# Nanobody mutations at the interface with a plant DNA N(6)-methyladenine demethylase

The target was a DNA N(6)-methyladenine demethylase from Mesangiospermae.

Target sequence: MVLLKNYLSFSDQVNILKTCRDLGLGPGGFYQPGYREGASLHLKMMCLGKNWDPEKSAYEDIRSMDSVKPPMIPAEFNQLVEKAIHDSRGLIERNHKTRNAASQLPLMSPDICIVNFYSATGKLGLHQDRDETPESLKKGLPVVSFSIGNTAEFLYSDERDPENADKVLLESGDVLIFGGKSRHIFHGVKAILPDTTPHALLEETNFRPGRLNLTFRQY

Starting nanobody, numbered sequentially along the chain: QVQLVESGGGSVQAGGSLRLSCAASGVTLSGNTVGWFRQAPGKQREFVAAIFSTGGRTYYADSVKGRFTITRDNAKNTMYLQMDSLKPEDTAVYYCNALAEVRGGLYYNYWGQGTQVTVSS

Computed backbone of the complex, before any changes:
């Protein structure tokens, strides 16, 4: 698991927020999803590229709830993701003793972006990202996570045990990448820390209180 | 070898004060996100206070805001938690935490061993 602290520039964060707000108000935009057996997630969600249905734990080309095709992933988002993976591979090579350390983090071209918005009470239980194709999962193709807005208490573990999960604070502009051996970690959001969004970001975007998270994957 | 070592825990009556220290070795606290968490018996570890890497901004959980103060002494590579107006519900093991760059841009999450704080009514 690689954490790139404050990786997204201020202008990138502004562009992502404004783009997601515009897409979120349109067709294929934000909704509050249900989850297995009638439970609801404590967040709002939209998908770019392929739609992920949390009730079915499956991807589809058309949202079953309203028969709308998800918006495309903006090309600039994909460019940021591919750059983040490239930079992470370089960091791994510089910080490890072996010449092939960068190969532990596979390359990925995203065709899925799940956008989650967490309010002050938002959370997401400990889970694995396992709904991609068997080939994608076997290769350990990375999940790339952008954090924007309020700081989150992020949980992660090798086991589905929230009592013993490790915790890290993810701040606005942070990029988290898990791939290769770390592709299947259990992870979740315990809590959002209110009023932690950088002031300049609020003033530039009029972003309402919360955390915007984008997770990029390849099906 | 990275170590975070807490000290300053103990027993105090409600309304009293304690000062916790976290001395770091093998990692620099300056410029990194550092903080305090606590765990009461039978509860999950909860956030208390942090100094964020971006801008050095301090942040406090609502339950401690106005009573607790987090500071960092970069010269001593030590972080502090001043705890005033203590309440019985502040009783917990307090852990210091650092998300710190160790080598060339990679960040690792470090925890201390914890120090007990007990507040009696």
């Amino acid at each position: 698991m690689v954490l790139l602290k404050n990786y997204l520039s201020f202008s990138d964060q502004v562009n992502i927020l404004k783009t997601c707000r515009d897409l979120g108000l349109g067709p294929g935009g934000f909704y509050q999803p249900g989850y297995r057996e009638g439970a609801s997630l404590h967040l709002k969600m939209m998908c770019l590229g392929k739609n992920w249905d949390p009730e079915k734990s499956a991807y589809e080309d058309i949202r079953s709830m309203d028969s709308v095709k998800p918006p495309m992933i903006p090309a600039e988002f994909n460019q940021l993701v591919e750059k983040a993976i490239h930079d992470s591979r370089g960091l791994i090579e510089r910080n490890h003793k072996t010449r092939n350390a960068a190969s532990q983090l596979p390359l990925m071209s995203p065709d899925i972006c799940i956008v989650n918005f967490y309010s002050a009470t938002g959370k997401l239980g400990l889970h694995q990202d396992r709904d991609e194709t068997p080939e994608s999962l076997k290769k350990g193709l990375p999940v790339v996570s952008f954090s924007i807005g309020n700081t989150a208490e992020f949980l992660y573990s090798d086991e589905r045990d929230p009592e013993n999960a490790d915790k890290v604070l993810l701040e606005s502009g942070d990029v988290l990448i898990f791939g290769g051996k770390s592709r299947h970690i259990f992870h979740g959001v315990k809590a959002i820390l209110p009023d932690t969004t950088p002031h300049a970001l609020l003033e530039e975007t009029n972003f309402r209180p919360g955390r915007l998270n984008l997770t990029f994957r390849q099906y | 070898q990275v170590q975070l070592v807490e000290s300053g825990g103990g027993s105090v009556q409600a309304g009293g004060s304690l000062r916790l220290s976290c001395a770091a070795s093998g990692v620099t606290l300056s410029g990194n996100t550092v903080g305090w968490f606590r765990q009461a018996p039978g509860k999950q570890r909860e956030f208390v206070a942090a100094i964020f890497s971006t801008g050095g901004r301090t942040y406090y959980a609502d339950s401690v805001k106005g009573r607790f103060t987090i500071t960092r002494d970069n010269a001593k590579n030590t972080m502090y938690l001043q705890m005033d107006s203590l309440k019985p519900e502040d009783t917990a093991v307090y852990y210091c935490n650092a998300l710190a760059e160790v080598r060339g841009g990679l960040y690792y999450n470090y925890w201390g061993q914890g120090t007990q704080v007990t507040v009696s009514s």

All structures and effects were predicted by computation, and none was measured.

## CDR3 and the adjoining strands and helix

When R103→K, Y107→R and N109→V were introduced into the starting design, the first reference, predicted binding declined sharply. In the binder's CDR3, R103 had made a backbone hydrogen bond to target N95, Y107 had rested against target K5, and N109 had hydrogen-bonded to target D166 and K167. Valine lacks asparagine's polar group, but the candidate had no reliable pose and no single cause could be assigned.

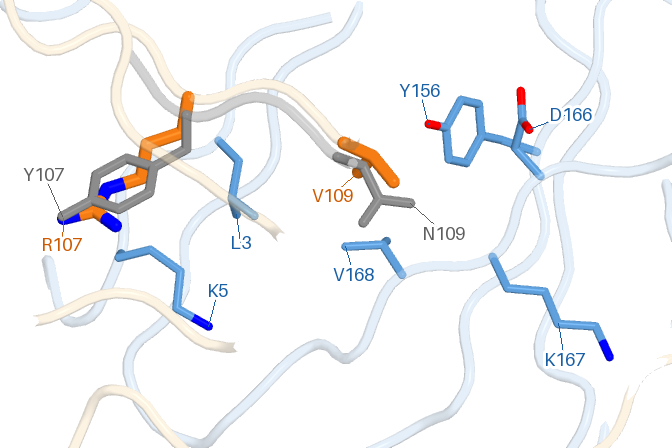
N109→V and Y107→R near target K5, D166 and K167, with old side chains gray, new ones orange and target residues blue. Throughout, dashed lines are the polar contacts of just the one model drawn; the text follows the consensus of the predictions, so the two can differ.

Together, L99→E, R103→S and G104→F pushed predicted binding far downward, leaving no dependable model of the complex. Binder L99 had packed against target L3, K5 and V168, so glutamate may have placed a charge in partly nonpolar surroundings, although the other mutations could also have been responsible.

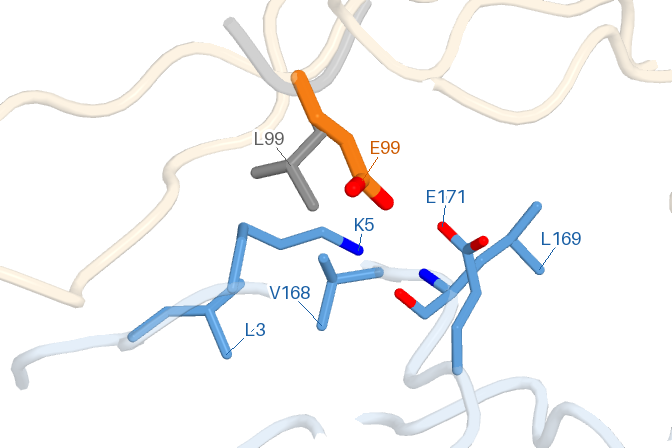
L99→E, overlaid on the reference pose, near target L3, K5 and V168.

The predicted consequence of L99→Q alone was a gain in binding. Glutamine gave up target L3 and K5, kept V168, and both packed against L169 and hydrogen-bonded to its backbone. A neutral amide plausibly suited the polar backbone of this strand. The candidate became the reference.

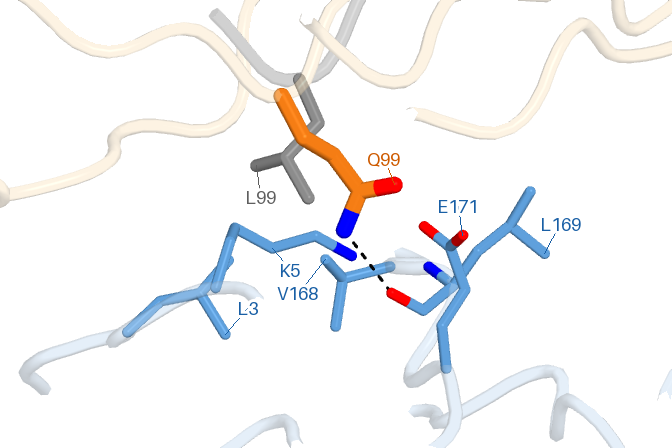
L99→Q near target K5, V168 and L169.

For R103→D, binding was expected to be on par with the reference. The arginine had no persistent contact in this background, and aspartate only grazed target N95, so the charge reversal changed little at the interface. It was not retained.

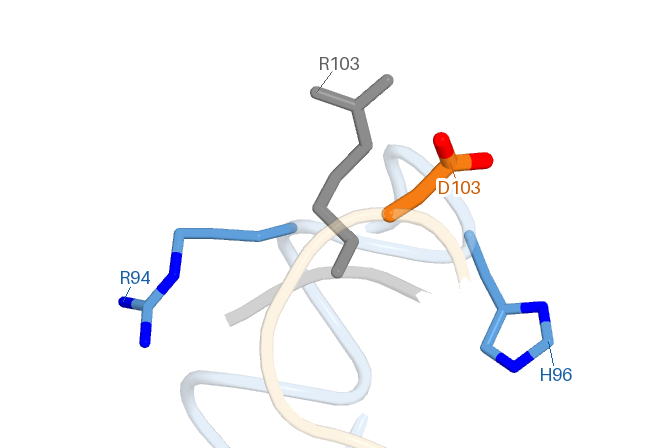
R103→D near target R94 and H96.

## CDR2 and the flanking CDRs

With F52→T, R103→F and N109→W, the modelled complex seemed far more loosely bound, and its pose was uncertain. In CDR2, F52 had covered target T151, E171 and T196, while binder N109 had bonded to the backbone of target K167. Lost packing at 52 and crowding at 109 were both possible explanations.

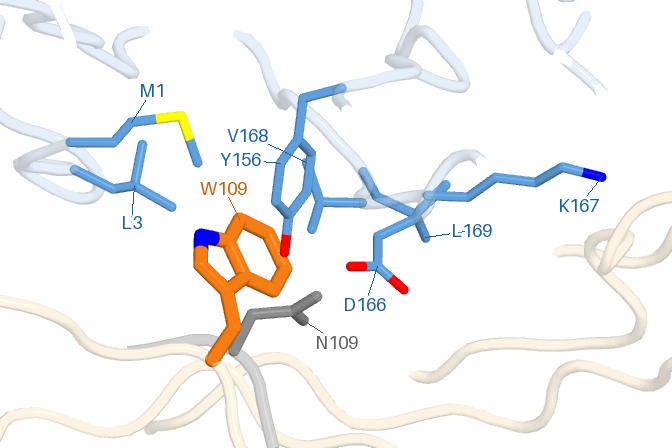
N109→W near target D166, K167 and V168.

When G105→W was introduced, predicted binding held steady. Glycine had only brushed target L91, whereas tryptophan lay against target L4 and Y7 and formed a backbone-to-backbone hydrogen bond with K5. Meanwhile, binder Q99 exchanged its packing on target V168 and L169 for contacts with K5, which may have offset the benefit. The reference was unchanged.

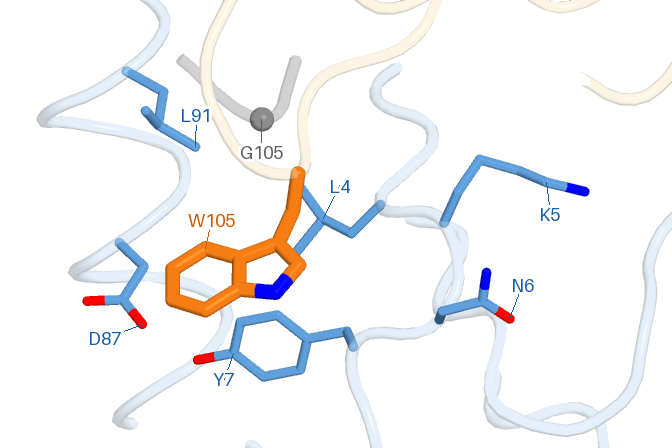
G105→W near target L4, K5 and Y7.

F52→Y drove predicted binding steeply downward, and no credible pose emerged. The mutation added only a hydroxyl to the ring that had packed against target T151, E171 and T196. This suggested that the site lacked either room or a hydrogen-bonding partner for that group.

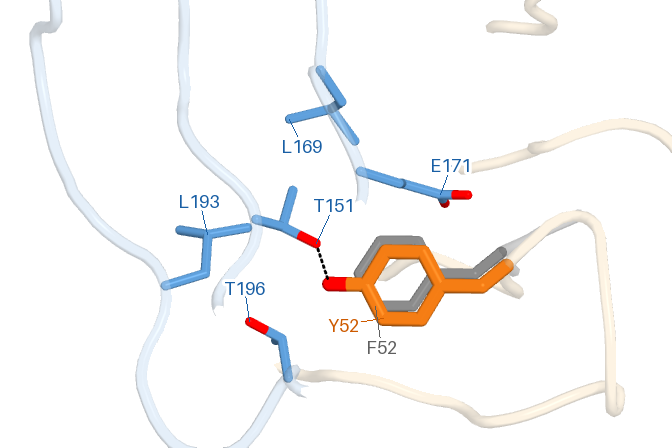
F52→Y near target T151, E171 and T196.

The combination of S53→T, Y59→W and G104→W brought a large predicted loss, with no well-defined complex. Binder S53 had hydrogen-bonded to target N6, and Y59 had lain along the target's L193–T196 loop, bonding to the P194 backbone. All three replacements were bulkier, so crowding was plausible but could not be localized.

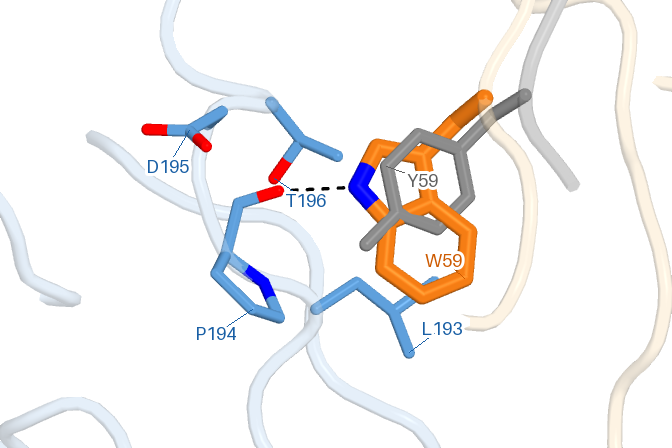
Y59→W near target L193, P194 and T196.

For T33→E in CDR1, binding was expected to be much weaker than in the reference. Threonine had packed against target E171 and hydrogen-bonded to it. No trustworthy pose was obtained, but repulsion between two neighbouring carboxylates was a likely cause.

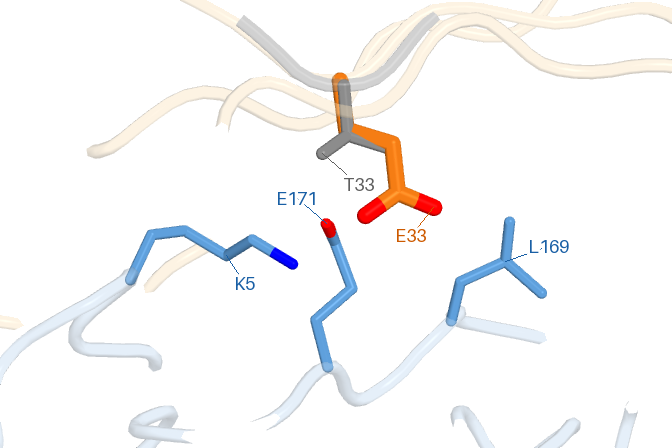
T33→E, overlaid on the reference pose, near target K5, L169 and E171.

With L106→G in CDR3, the modelled complex seemed much less tightly bound. Leucine had packed against L91 on a target helix, while glycine made only glancing contact with L91 and N95. The loss of hydrophobic packing, perhaps with added loop flexibility, apparently outweighed a new hydrogen bond from binder Q99 to target K5.

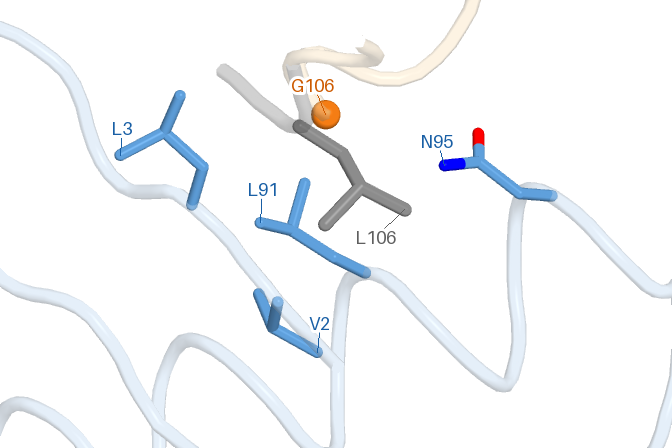
L106→G near target L91 and N95.

When F52→L, R103→D and G105→W were introduced together, predicted binding improved. Leucine kept the packing on target E171 and T196, and neighbouring binder S53 gained a hydrogen bond to E171. D103 now formed a salt bridge with target R94, hydrogen-bonded to N95 and packed against L91 and N95. W105 again engaged target L4, K5 and Y7.

Each CDR3 mutation had been neutral alone, and F52→L was not tested separately, so the gain could have come from the leucine or from cooperation among the three. All were carried into the new reference.

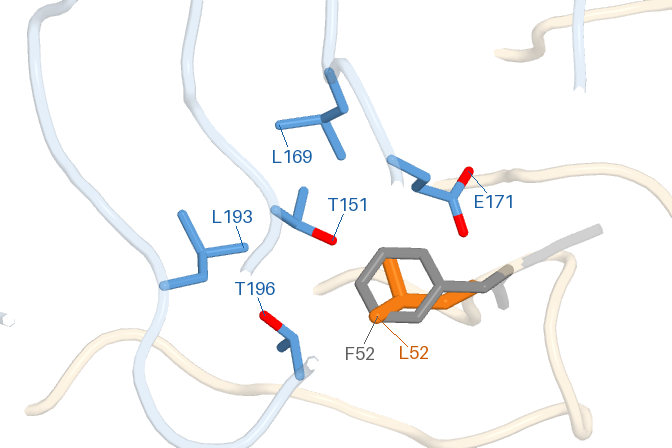
F52→L near target T151, E171 and T196.

## The target's L193–H199 loop and N-terminal segment

Y59→P in CDR2 moved predicted binding upward. The tyrosine had already lost its hydrogen bond to target P194 in the preceding candidate. Proline gave up the packing on P194 but kept L193 and T196, and binder framework residue F37 regained contact with target L169. A compact, rigid side chain may have let the surfaces settle together, although the contacts did not fully explain the gain. This candidate became the reference.

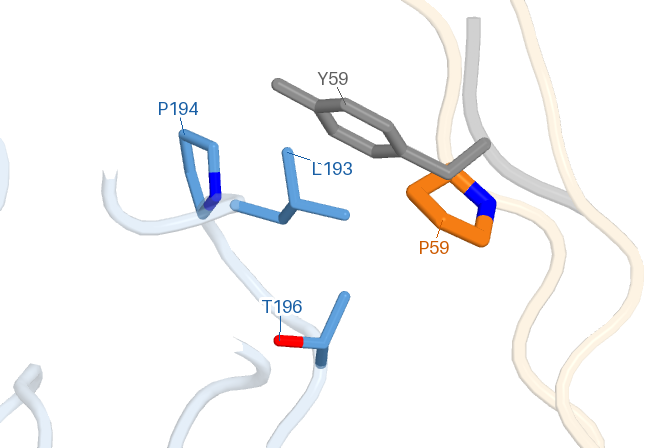
Y59→P near target L193, P194 and T196.

The predicted effect of W105→M was a loss of binding. Methionine packed against target N95 instead of L4 and Y7, and the backbone hydrogen bond to K5 disappeared, as did binder Q99's contacts with K5. In this background, the broad indole ring appeared to hold CDR3 against the target's N-terminal segment in a way that a flexible side chain did not.

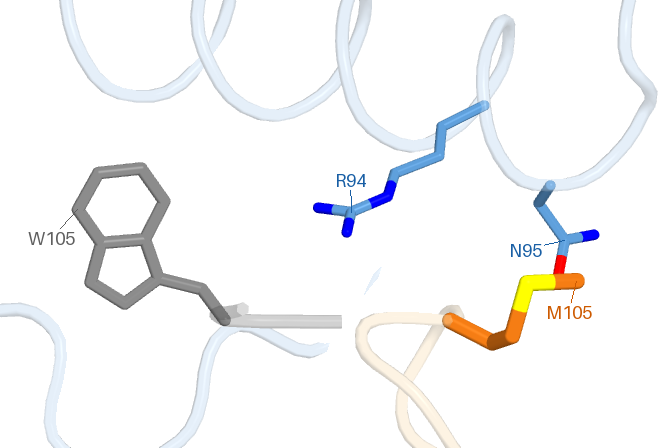
W105→M, with the reference binder overlaid on the new pose, near target R94 and N95.

For R57→Y in CDR2, binding was expected to match the reference. Arginine had hydrogen-bonded to the backbone of target D195 and T197, and tyrosine bonded to that of T197 and H199. Both packed against target T196. One set of backbone bonds seemed to substitute for the other, and R57 was kept.

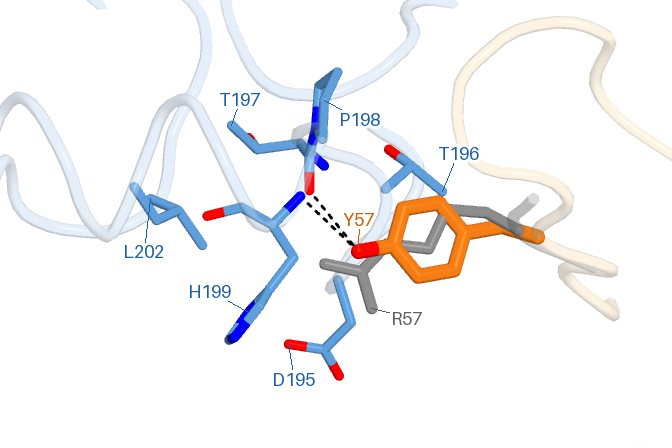
R57→Y near target D195, T196, T197 and H199.

## The surroundings of target E171

With L52→S, S53→I and R57→F, the complex was predicted to be far looser and could not be modelled with confidence. The mutations removed the leucine packed against target T151, E171 and T196, a hydroxyl bonded to E171, and the arginine bonded to the D195 and T197 backbone. Any of these losses could have contributed.

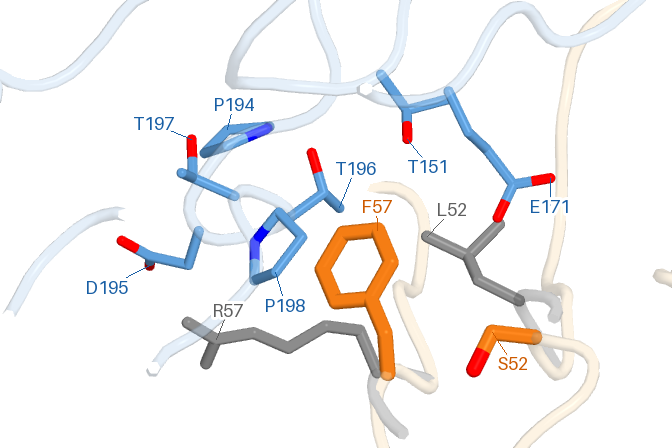
R57→F and L52→S, overlaid on the reference pose, near target E171, D195, T196 and T197.

When T33→V was introduced, predicted binding stayed about the same. The similarly shaped valine lost the hydrogen bond to target E171 but packed against both E171 and L169. Given the earlier glutamate result, small size and lack of negative charge seemed to matter more here than the hydroxyl. T33 remained in the reference.

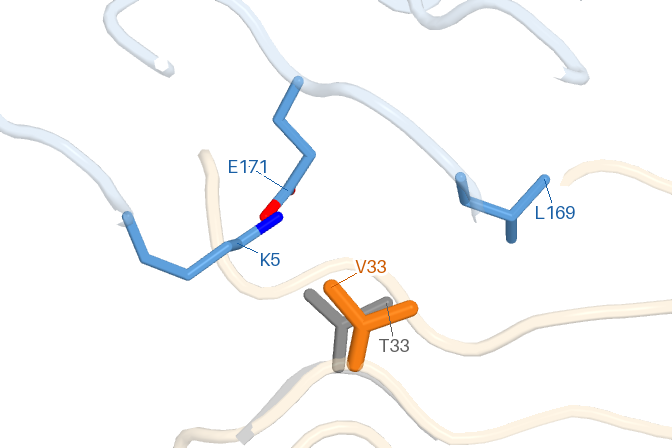
T33→V near target L169 and E171.

Reverting three positions with L52→F, D103→R and W105→G sent predicted binding far downward. Phenylalanine packed against the same target residues as leucine, but binder S53 and T54 lost hydrogen bonds to target E171. R103 kept only a backbone bond to target N95, without the R94 salt bridge, and G105 lost the packing on target L4 and Y7. The result supported the three residues as a set without separating their contributions.

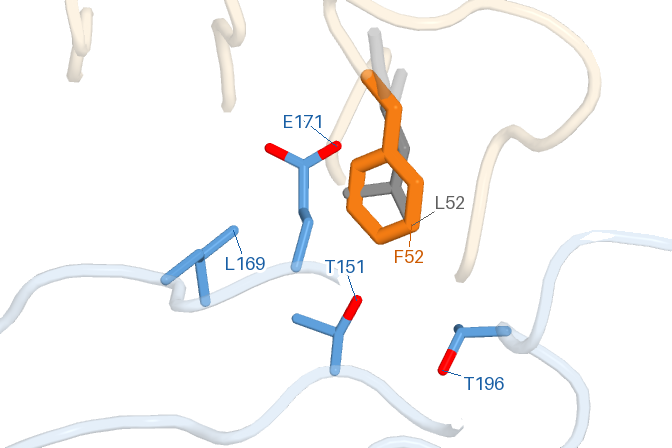
L52→F near target T151, E171 and T196.

## The resulting interface

The best design carried F52→L, Y59→P, L99→Q, R103→D and G105→W. It had a confidently modelled interface and was predicted to bind far better than the starting nanobody.

Final sequence: QVQLVESGGGSVQAGGSLRLSCAASGVTLSGNTVGWFRQAPGKQREFVAAILSTGGRTPYADSVKGRFTITRDNAKNTMYLQMDSLKPEDTAVYYCNAQAEVDGWLYYNYWGQGTQVTVSS

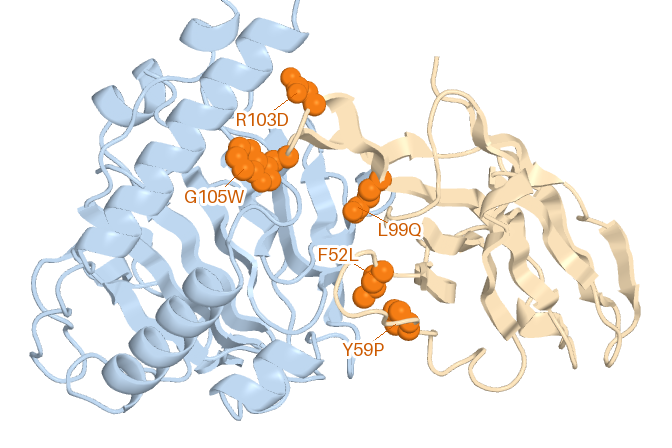
The final complex, with the target pale blue, the binder pale orange and side chains that differ from the start shown as orange spheres.

In CDR3, the predictions favored a neutral amide at binder position 99, reaching target K5 and the L169 backbone, and a hydrophobic side chain at 106 against target L91. They also favored tryptophan at 105 against target L4 and Y7 and aspartate at 103 beside target R94, although these two featured in a gain only when combined with L52. Binder N109 and framework residues F37, F47 and W111 contacted the target's D166–L169 strand, but none was tested alone.

Around target E171, the favored arrangement was a small uncharged residue at binder position 33, leucine at 52, and hydrogen bonds from S53 and T54. Along the target's L193–H199 loop, the models preferred proline to tyrosine at binder position 59 and accepted either arginine or tyrosine as a backbone hydrogen-bond partner at 57.

The clearest substitutions to avoid, according to the predictions, were glutamate at 33, tyrosine at 52, glycine at 106 and methionine in place of tryptophan at 105.